The target is ribonuclease VapC from Gammaproteobacteria.

Target sequence: MLDTNIVSYFFRKNETVLAKLNAISLENLCISSITAAELIYGAEKRKNAKLSEMVALFLASMEIYDWNYVVAQRYGKLRAELEKSGNVMGNLDLMIAAHALSQNCILVTNDNAFQMIQNLNIENWTLMK

Starting minibinder sequence: YSYFRIVARLFIRYFRRLLARGEEPDEEDRELIEVGRRFIRENPDEESEEMEELIRLIRELIA

Modelled complex:
Amino acid sequence: MLDTNIVSYFFRKNETVLAKLNAISLENLCISSITAAELIYGAEKRKNAKLSEMVALFLASMEIYDWNYVVAQRYGKLRAELEKSGNVMGNLDLMIAAHALSQNCILVTNDNAFQMIQNLNIENWTLMK
Amino acid sequence: YSYFRIVARLFIRYFRRLLARGEEPDEEDRELIEVGRRFIRENPDEESEEMEELIRLIRELIA
Repeated sequence: MLDTNIVSYFFRKNETVLAKLNAISLENLCISSITAAELIYGAEKRKNAKLSEMVALFLASMEIYDWNYVVAQRYGKLRAELEKSGNVMGNLDLMIAAHALSQNCILVTNDNAFQMIQNLNIENWTLMK
Repeated sequence: YSYFRIVARLFIRYFRRLLARGEEPDEEDRELIEVGRRFIRENPDEESEEMEELIRLIRELIA
């Protein structure tokens, strides 16, 4: 499951993200509808025709999982657990993390904050491994 | 593993799914088909299996 930052690195032709994308079958990729919303917002905000076309192509070609009631149940428990331990994460980031856990997906992100989430599998494609 | 190969693979995945539905392209689909045609025109020296497949898919979609 790709986060918005990793998709942005692809649009900017980051070499390590490109290498990872070339090495994987596109059918193994997915995004949350939350990531889709962020990409659409970014395209609308910038009002750049080429970016809008790339966002439209990317979304049309991707498996987009809806953020639904099952994910909401995971999110509520996860948020309560993090607040008890005094850890704070942005609401959208936590929604994406709960979604990746619910789908048993690897979350692809460059944000180390996700490491605080127990049982979440993370890859950082901005790093060569 | 070039950027252009990945973009071609995105188009191929989308166009294959569009053809599999068997429905007439809507306005949004037609806009993406034109974006694909422009992508081919802007990369005339790209000779890859992905570009050949993309050209074939677009011809089938327009036919």

All structures and outcomes described here are computed predictions, plausible but untested by experiment.

Problem. In the starting design, which serves as the first parent, binder Ile6 lies against target Phe10, Leu18, Leu21 and Asn22, and binder Phe11 against target Leu57. Will Ile6→Val + Phe11→Tyr let the binder engage the target more strongly?

Solution. No, the prediction is less strongly, and the parent stays. Val6 reaches only target Phe10 and Leu21, while Tyr11 keeps the Leu57 contact. Binder Leu10 leaves target Leu26, although binder Arg5 and Arg13 gain hydrogen bonds to the target backbone. Thinner nonpolar packing in this combination may be the cost, but neither substitution can be blamed alone.

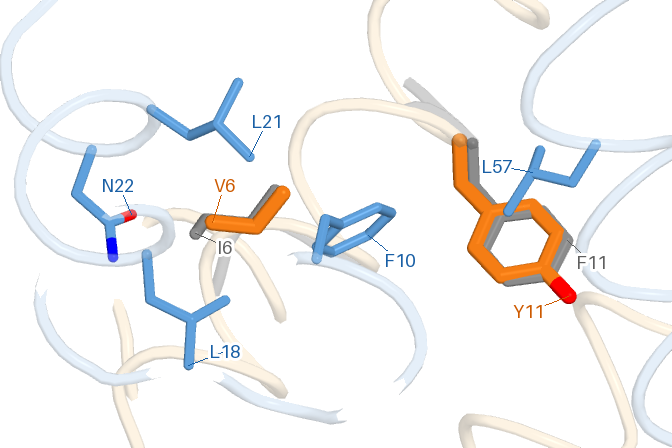
Ile6→Val + Phe11→Tyr, with old side chains gray, new ones orange, and target Phe10, Leu18, Leu21, Asn22 and Leu57 blue. These views use one predicted model apiece and draw its polar contacts as dashes; some don't hold up in repeat predictions, and the text doesn't count them.

Problem. On the binder's first helix, Tyr3 touches target Phe10, Lys13 and Leu18, sharing this patch with binder Ile6. Is Tyr3→Met + Ile6→Val beneficial, detrimental or neutral?

Solution. Beneficial, as modelled, and this candidate becomes the parent. Met3 keeps the tyrosine's partners, and Val6 meets target Phe10, Leu18 and Leu21. Binder Arg9 gains a hydrogen bond to the backbone of target Asn22, while binder Leu10 leaves target Leu26. Flexible methionine may fit the patch better than a rigid ring, though the gain belongs to the pair.

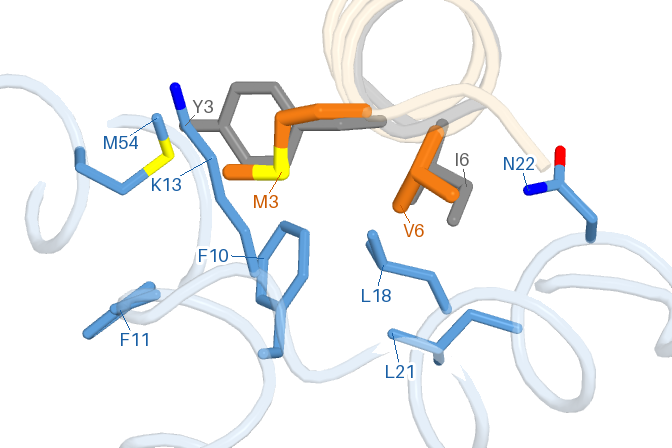
Tyr3→Met + Ile6→Val beside target Phe10, Lys13, Leu18, Leu21 and Asn22.

Problem. At the binder's tip, Tyr1 rests on target Ala19. Binder Arg9 touches target Leu26 and hydrogen-bonds to the target backbone at Leu21, Asn22 and Ile24. How is binding affected by Tyr1→Thr + Arg9→Tyr?

Solution. Negatively, by prediction, so neither substitution is kept. Thr1 has no lasting contact. Tyr9 stays on target Leu26 but exchanges arginine's hydrogen bonds for bonding to the backbone of target Glu27. Tyrosine probably cannot replace a branched, charged group that donates to several carbonyls where a target helix ends.

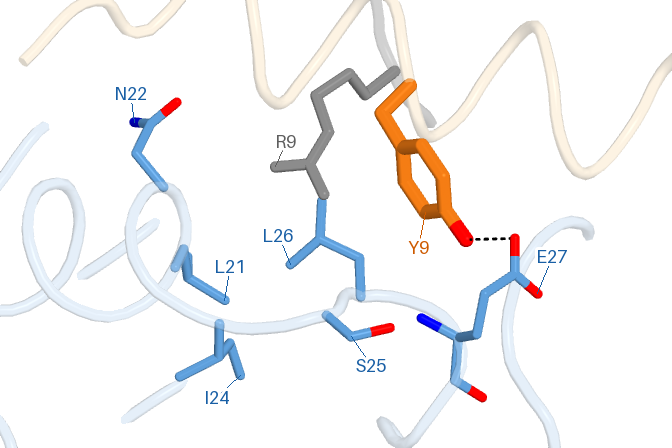
Arg9→Tyr beside target Leu21, Asn22, Ile24, Leu26 and Glu27.

Problem. Binder Arg13 lies along target Leu26 and Glu27 and hydrogen-bonds to the backbone of target Ser61. Leu32, on the binder's second helix, covers target Ala56 and Leu57. With Arg13→Ile + Leu32→Ser, would the complex be more or less stable?

Solution. Much less stable, in the model, and the parent stands. Ile13 touches the same residues without the hydrogen bond, and Ser32 makes no sustained contact. Binder Leu10 regains target Leu26. A likely cause is that small, polar serine uncovers a nonpolar surface, although the two substitutions are not separated.

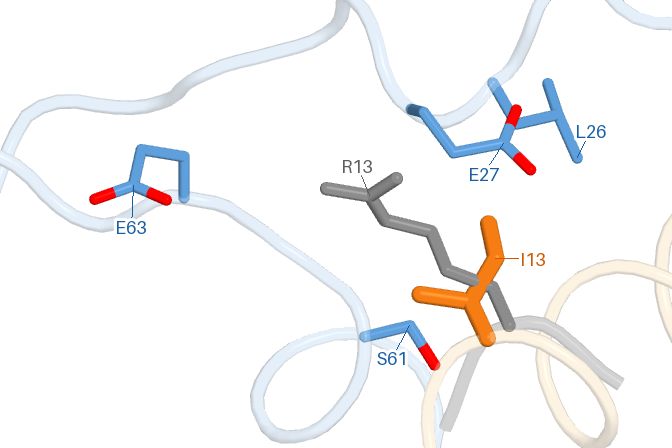
Arg13→Ile with target Leu26, Glu27, Ser61 and Glu63.

Problem. Binder Phe11 contacts target Leu57, and Arg38, on the binder's second helix, forms a salt bridge with target Glu53. What verdict describes the binding consequence of Phe11→Tyr + Arg38→His?

Solution. Decline, predicted to be large, so the candidate is dropped. Tyr11 still meets target Leu57, but His38 has no steady partner. Histidine is shorter than arginine and mostly uncharged, which makes the missing salt bridge the likelier explanation.

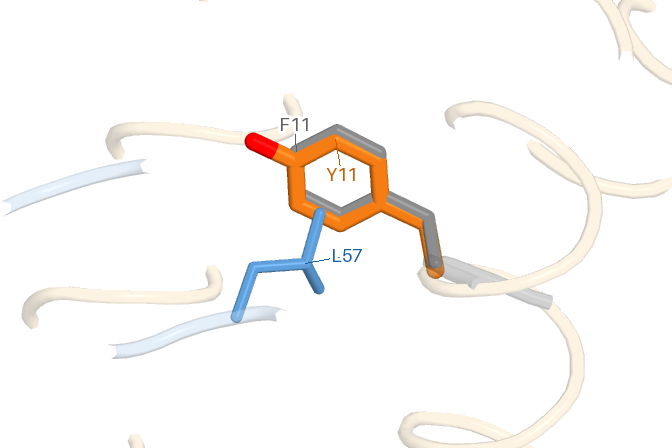
Phe11→Tyr next to target Leu57.

Problem. In the middle of the first helix, binder Leu10 sits among target Phe10, Leu57 and Ser61, and binder Phe11 shares Leu57. Characterise the effect of Leu10→Ile + Phe11→Pro on binding.

Solution. Very unfavourable: predicted binding suffers badly, and the parent remains. Ile10 meets target Phe10, Leu26, Leu57 and Phe58, and Pro11 still touches Leu57. Other contacts shift too, with binder Met3 and Val6 both losing target Phe10, and binder Ser2 losing its hydrogen bond to target Asn22. Proline lacks the amide hydrogen a helix relies on, so it may distort this one, and isoleucine may add to the harm.

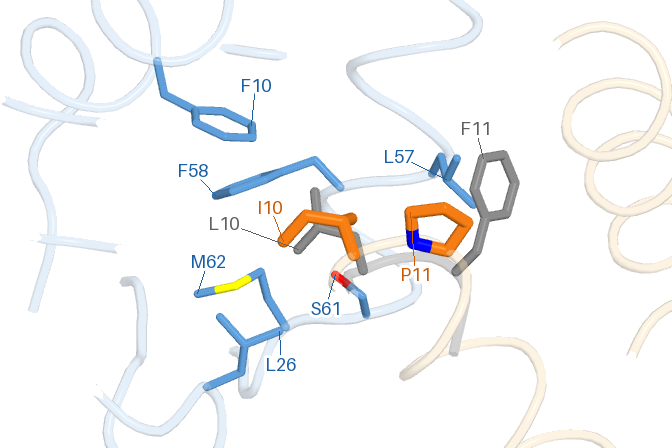
Leu10→Ile + Phe11→Pro among target Phe10, Leu26, Leu57, Phe58 and Ser61.

Problem. Binder Met3 nestles against target Phe10, Lys13 and Leu18, while Glu52, on the binder's third helix, has no regular target contact. Will Met3→Phe + Glu52→Asp let the binder engage more strongly?

Solution. No, it is expected to engage less strongly, and the parent is kept. Phe3 has methionine's partners and Asp52 stays off the interface, but binder Arg9 loses its hydrogen bond to the backbone of target Asn22. The stiff ring may fit less comfortably, though an indirect effect of Asp52 is possible.

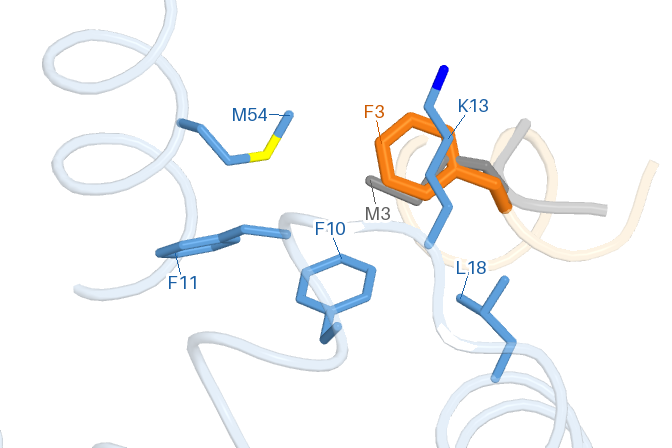
Met3→Phe near target Phe10, Lys13 and Leu18.

Problem. The backbone of binder Ser2 hydrogen-bonds to target Asn22, and binder Met3 touches target Lys13 as well as the nonpolar Phe10 and Leu18. Choose one label for Ser2→Gly + Met3→Glu: beneficial, detrimental or neutral.

Solution. Detrimental, according to the prediction, so the parent is unchanged. Gly2 preserves the backbone bond. Glu3 forms a salt bridge with target Lys13 and keeps Leu18, but gives up Phe10. The charge pair probably does not repay the lost nonpolar packing, and glycine may also loosen the start of the helix.

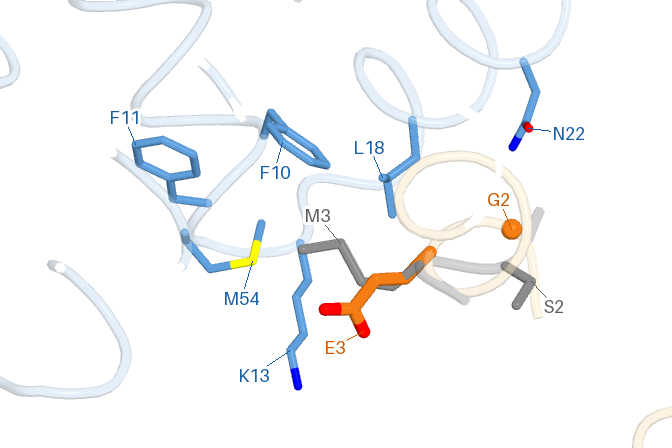
Ser2→Gly + Met3→Glu with target Phe10, Lys13, Leu18 and Asn22.

Problem. Binder Arg9 bonds to the target backbone at Leu21, Asn22 and Ile24, and binder Arg13 does so at Ser61. Both lean on target Leu26. How does Arg9→Lys + Arg13→Met affect binding?

Solution. Negatively, as computed, and the candidate is set aside. Lys9 retains target Leu26 but hydrogen-bonds only at Asn22. Met13 lies against target Leu26, Glu27 and Ser61 with no hydrogen bond. Since lysine preserves the charge, arginine's spread of donors may be what matters at position 9, although Met13 could contribute.

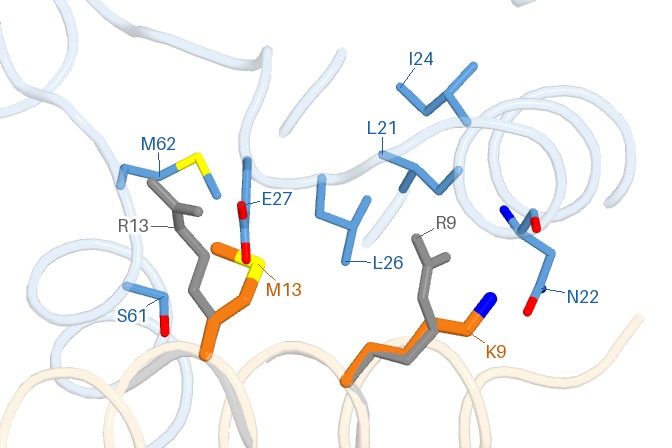
Arg9→Lys + Arg13→Met beside target Leu21, Asn22, Ile24, Leu26, Glu27 and Ser61.

Problem. Binder Arg17 hydrogen-bonds to the backbone of target Ser61, and binder Leu32 rests on target Ala56 and Leu57. If Arg17→Ala + Leu32→Val goes into the binder, is the complex more or less stable?

Solution. The predicted complex is far less stable, so the parent stays. Ala17 falls out of contact, Val32 only grazes target Leu57, and binder Tyr14 loses target Ser61. Valine is nonpolar but apparently too short for this gap. Either shortened side chain, or both, could account for the decline.

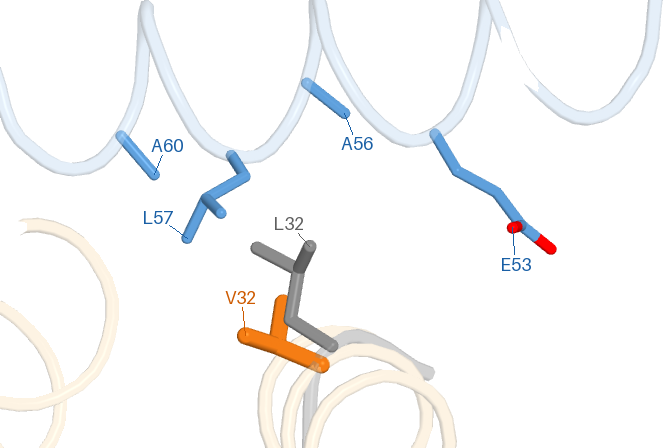
Leu32→Val facing target Glu53, Ala56, Leu57 and Ala60.

Problem. Binder Arg5 lies against target Asn22 and hydrogen-bonds to its backbone and side chain. Binder Leu10 touches target Phe10, Leu57 and Ser61. Sum up the binding consequence of Arg5→Trp + Leu10→Ile.

Solution. Decline, and a steep one in the model, so neither is retained. Trp5 merely brushes target Asn22, and Ile10 exchanges target Ser61 for Phe58. The lost hydrogen bonds are a plausible cause. Isoleucine, which branches close to the backbone, may also suit this helical site less well than leucine.

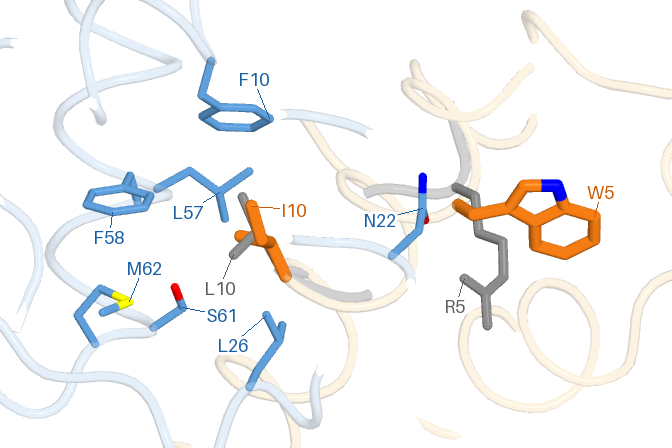
Arg5→Trp + Leu10→Ile with target Phe10, Asn22, Leu57, Phe58 and Ser61.

Problem. Binder Tyr1 contacts target Ala19, and binder Phe11 contacts target Leu57. Characterise the effect of Tyr1→Ser + Phe11→Tyr on binding.

Solution. Favourable: predicted binding improves, and this candidate becomes the parent. Ser1 has no persistent contact, and Tyr11 keeps target Leu57. Binder Ser2 now touches target Leu18, while binder Arg9 loses its hydrogen bond to target Asn22. The contacts do not clearly explain the gain. Tyr11 also appears in two earlier candidates that fare worse, so the accompanying substitutions evidently matter.

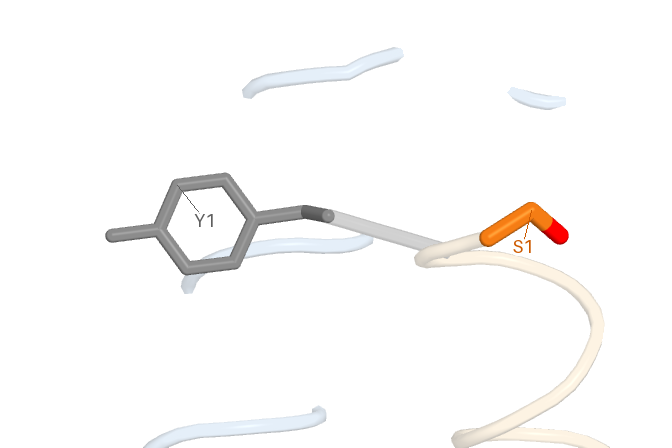
Tyr1→Ser, with the old binder laid onto the new pose and no target residue near enough to draw.

Problem. In the new parent, binder Met3 touches target Phe10, Lys13 and Leu18, and binder Leu10 touches target Phe10, Leu26, Leu57 and Ser61. Will Met3→Phe + Leu10→Tyr let the binder engage more strongly?

Solution. No, far less strongly by prediction, and the parent holds. Both rings keep the old partners, with Phe3 adding target Met54 and Tyr10 adding target Phe58. Binder Arg13 gains a hydrogen bond to the backbone of target Leu26 and binder Arg17 a salt bridge with target Glu63, but binder Arg5 loses target Asn22 entirely. Bulky, hydroxyl-bearing tyrosine may crowd a largely nonpolar site, so touching more residues need not mean a better fit.

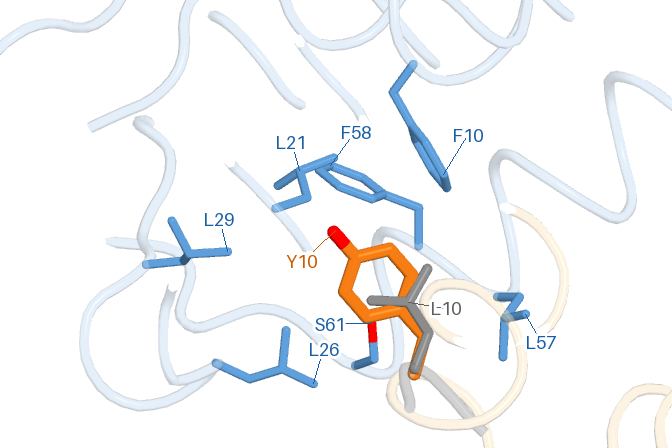
Leu10→Tyr among target Phe10, Leu26, Leu57, Phe58 and Ser61.

Problem. Binder Leu10 occupies that same site, and Val35, on the binder's second helix, touches target Glu53. Which label fits Leu10→Met + Val35→Ala: beneficial, detrimental or neutral?

Solution. Neutral, as modelled, and the parent is retained. Met10 trades target Leu26 for Phe58, and Ala35 still reaches Glu53. Binder Tyr14 and Arg17 both let go of target Ser61. Flexible, nonpolar methionine seems a reasonable stand-in for leucine, and position 35 appears to need little bulk.

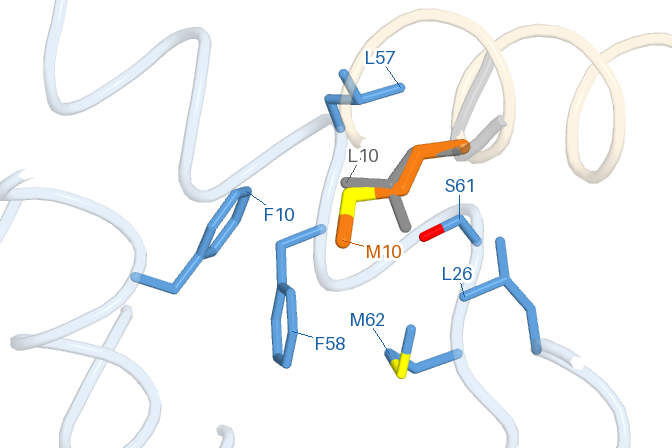
Leu10→Met surrounded by target Phe10, Leu26, Leu57, Phe58 and Ser61.

Problem. Binder Met3 lies against target Phe10, Lys13 and Leu18, while binder Leu19, farther along the first helix, makes no consistent target contact. How is binding affected by Met3→Phe + Leu19→Val?

Solution. Negatively, in the prediction, so the candidate is discarded. Phe3 adds target Met54, Val19 remains off the interface, and binder Arg17 gains a salt bridge with target Glu63. These contacts do not explain the loss. Every candidate with Phe3 fares worse, which suggests a preference for methionine, though the substitution is never tested alone.

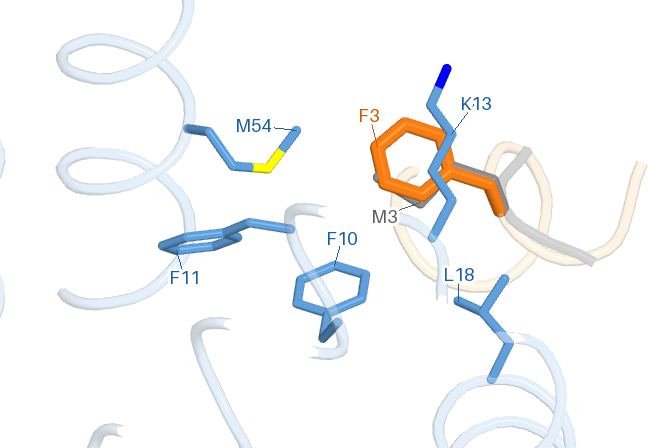
Met3→Phe beside target Phe10, Lys13, Leu18 and Met54.

Problem. Binder Val7 touches target Met54, and binder Leu32 covers Ala56 and Leu57 on the same target helix. Would Val7→Ala + Leu32→Thr make the complex more or less stable?

Solution. Much less stable, as computed, and the parent stays. Ala7 only skims target Leu57, and Thr32 has no lasting contact. Binder Met3 picks up target Met54, and binder Arg9 regains its bond to target Asn22. Lost nonpolar cover over this target helix is the likely reason, consistent with the other candidates that replace Leu32.

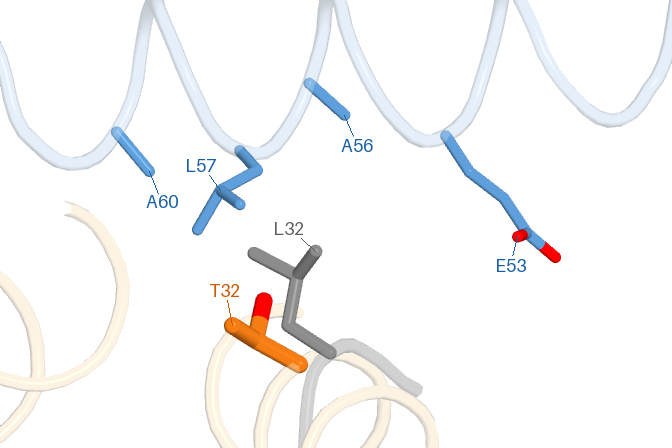
Leu32→Thr opposite target Glu53, Ala56, Leu57 and Ala60.

Problem. Binder Arg13 runs along target Leu26 and Glu27 and bonds to the backbone of target Ser61, while binder Val35 touches target Glu53. What is the binding consequence of Arg13→Tyr + Val35→Tyr?

Solution. None: predicted binding is about the same, and the parent is kept. Tyr13 touches arginine's partners without the hydrogen bond, and Tyr35 stays on target Glu53. The backbone of binder Leu10 now bonds to target Ser61, which binder Tyr14 leaves. At target Asn22, binder Arg9 gains a hydrogen bond as binder Arg5 loses one. These changes may roughly cancel.

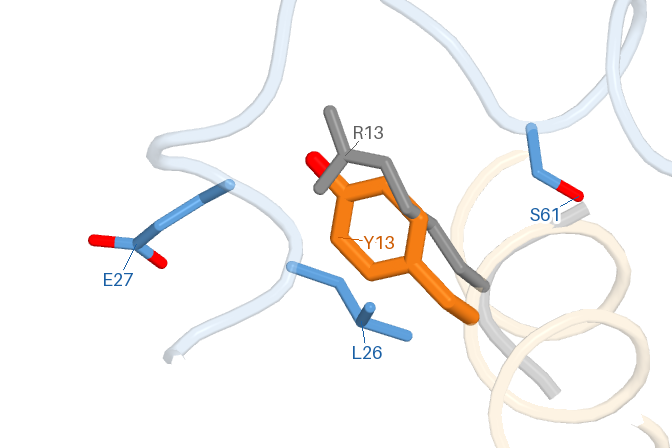
Arg13→Tyr with target Leu26, Glu27 and Ser61.

The best design carries Tyr1→Ser + Tyr3→Met + Ile6→Val + Phe11→Tyr. It is predicted to be far better than the starting design, and its interface is modelled with confidence.

Final sequence: SSMFRVVARLYIRYFRRLLARGEEPDEEDRELIEVGRRFIRENPDEESEEMEELIRLIRELIA

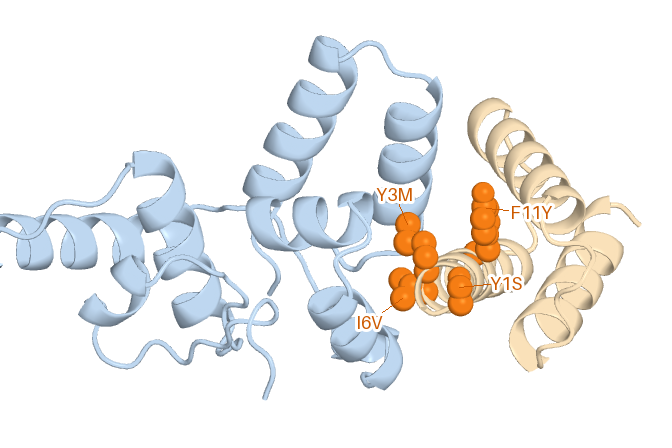
The whole final complex, with the target pale blue, the binder pale orange, and side chains that differ from the start as orange spheres.

The predictions favour a binder whose first helix presents moderately sized nonpolar side chains. Binder Met3 and Val6 cover the patch around target Phe10 and Leu18, binder Val7 meets target Met54, and leucine or methionine at binder position 10 lies against target Phe10 and Leu57. Binder Tyr11 and Leu32 also cover target Leu57, and binder Tyr14 rests on target Ala60 and Ser61.

Around this core, they favour arginines: binder Arg5 at target Asn22, binder Arg9 at the backbone of target Leu21 and Ile24, and binder Arg38 opposite target Glu53. Binder Arg13 and Arg17 bond to the backbone of target Ser61, but either bond can be absent with little predicted change. Binder position 35 accepts small or large side chains.

Because substitutions come in pairs, these preferences are inferences. With that caution, the predictions favour avoiding shorter or polar replacements for binder Leu32, phenylalanine or glutamate at position 3, isoleucine or tyrosine at position 10, proline within the first helix, and the loss of arginine at positions 5, 9 and 38.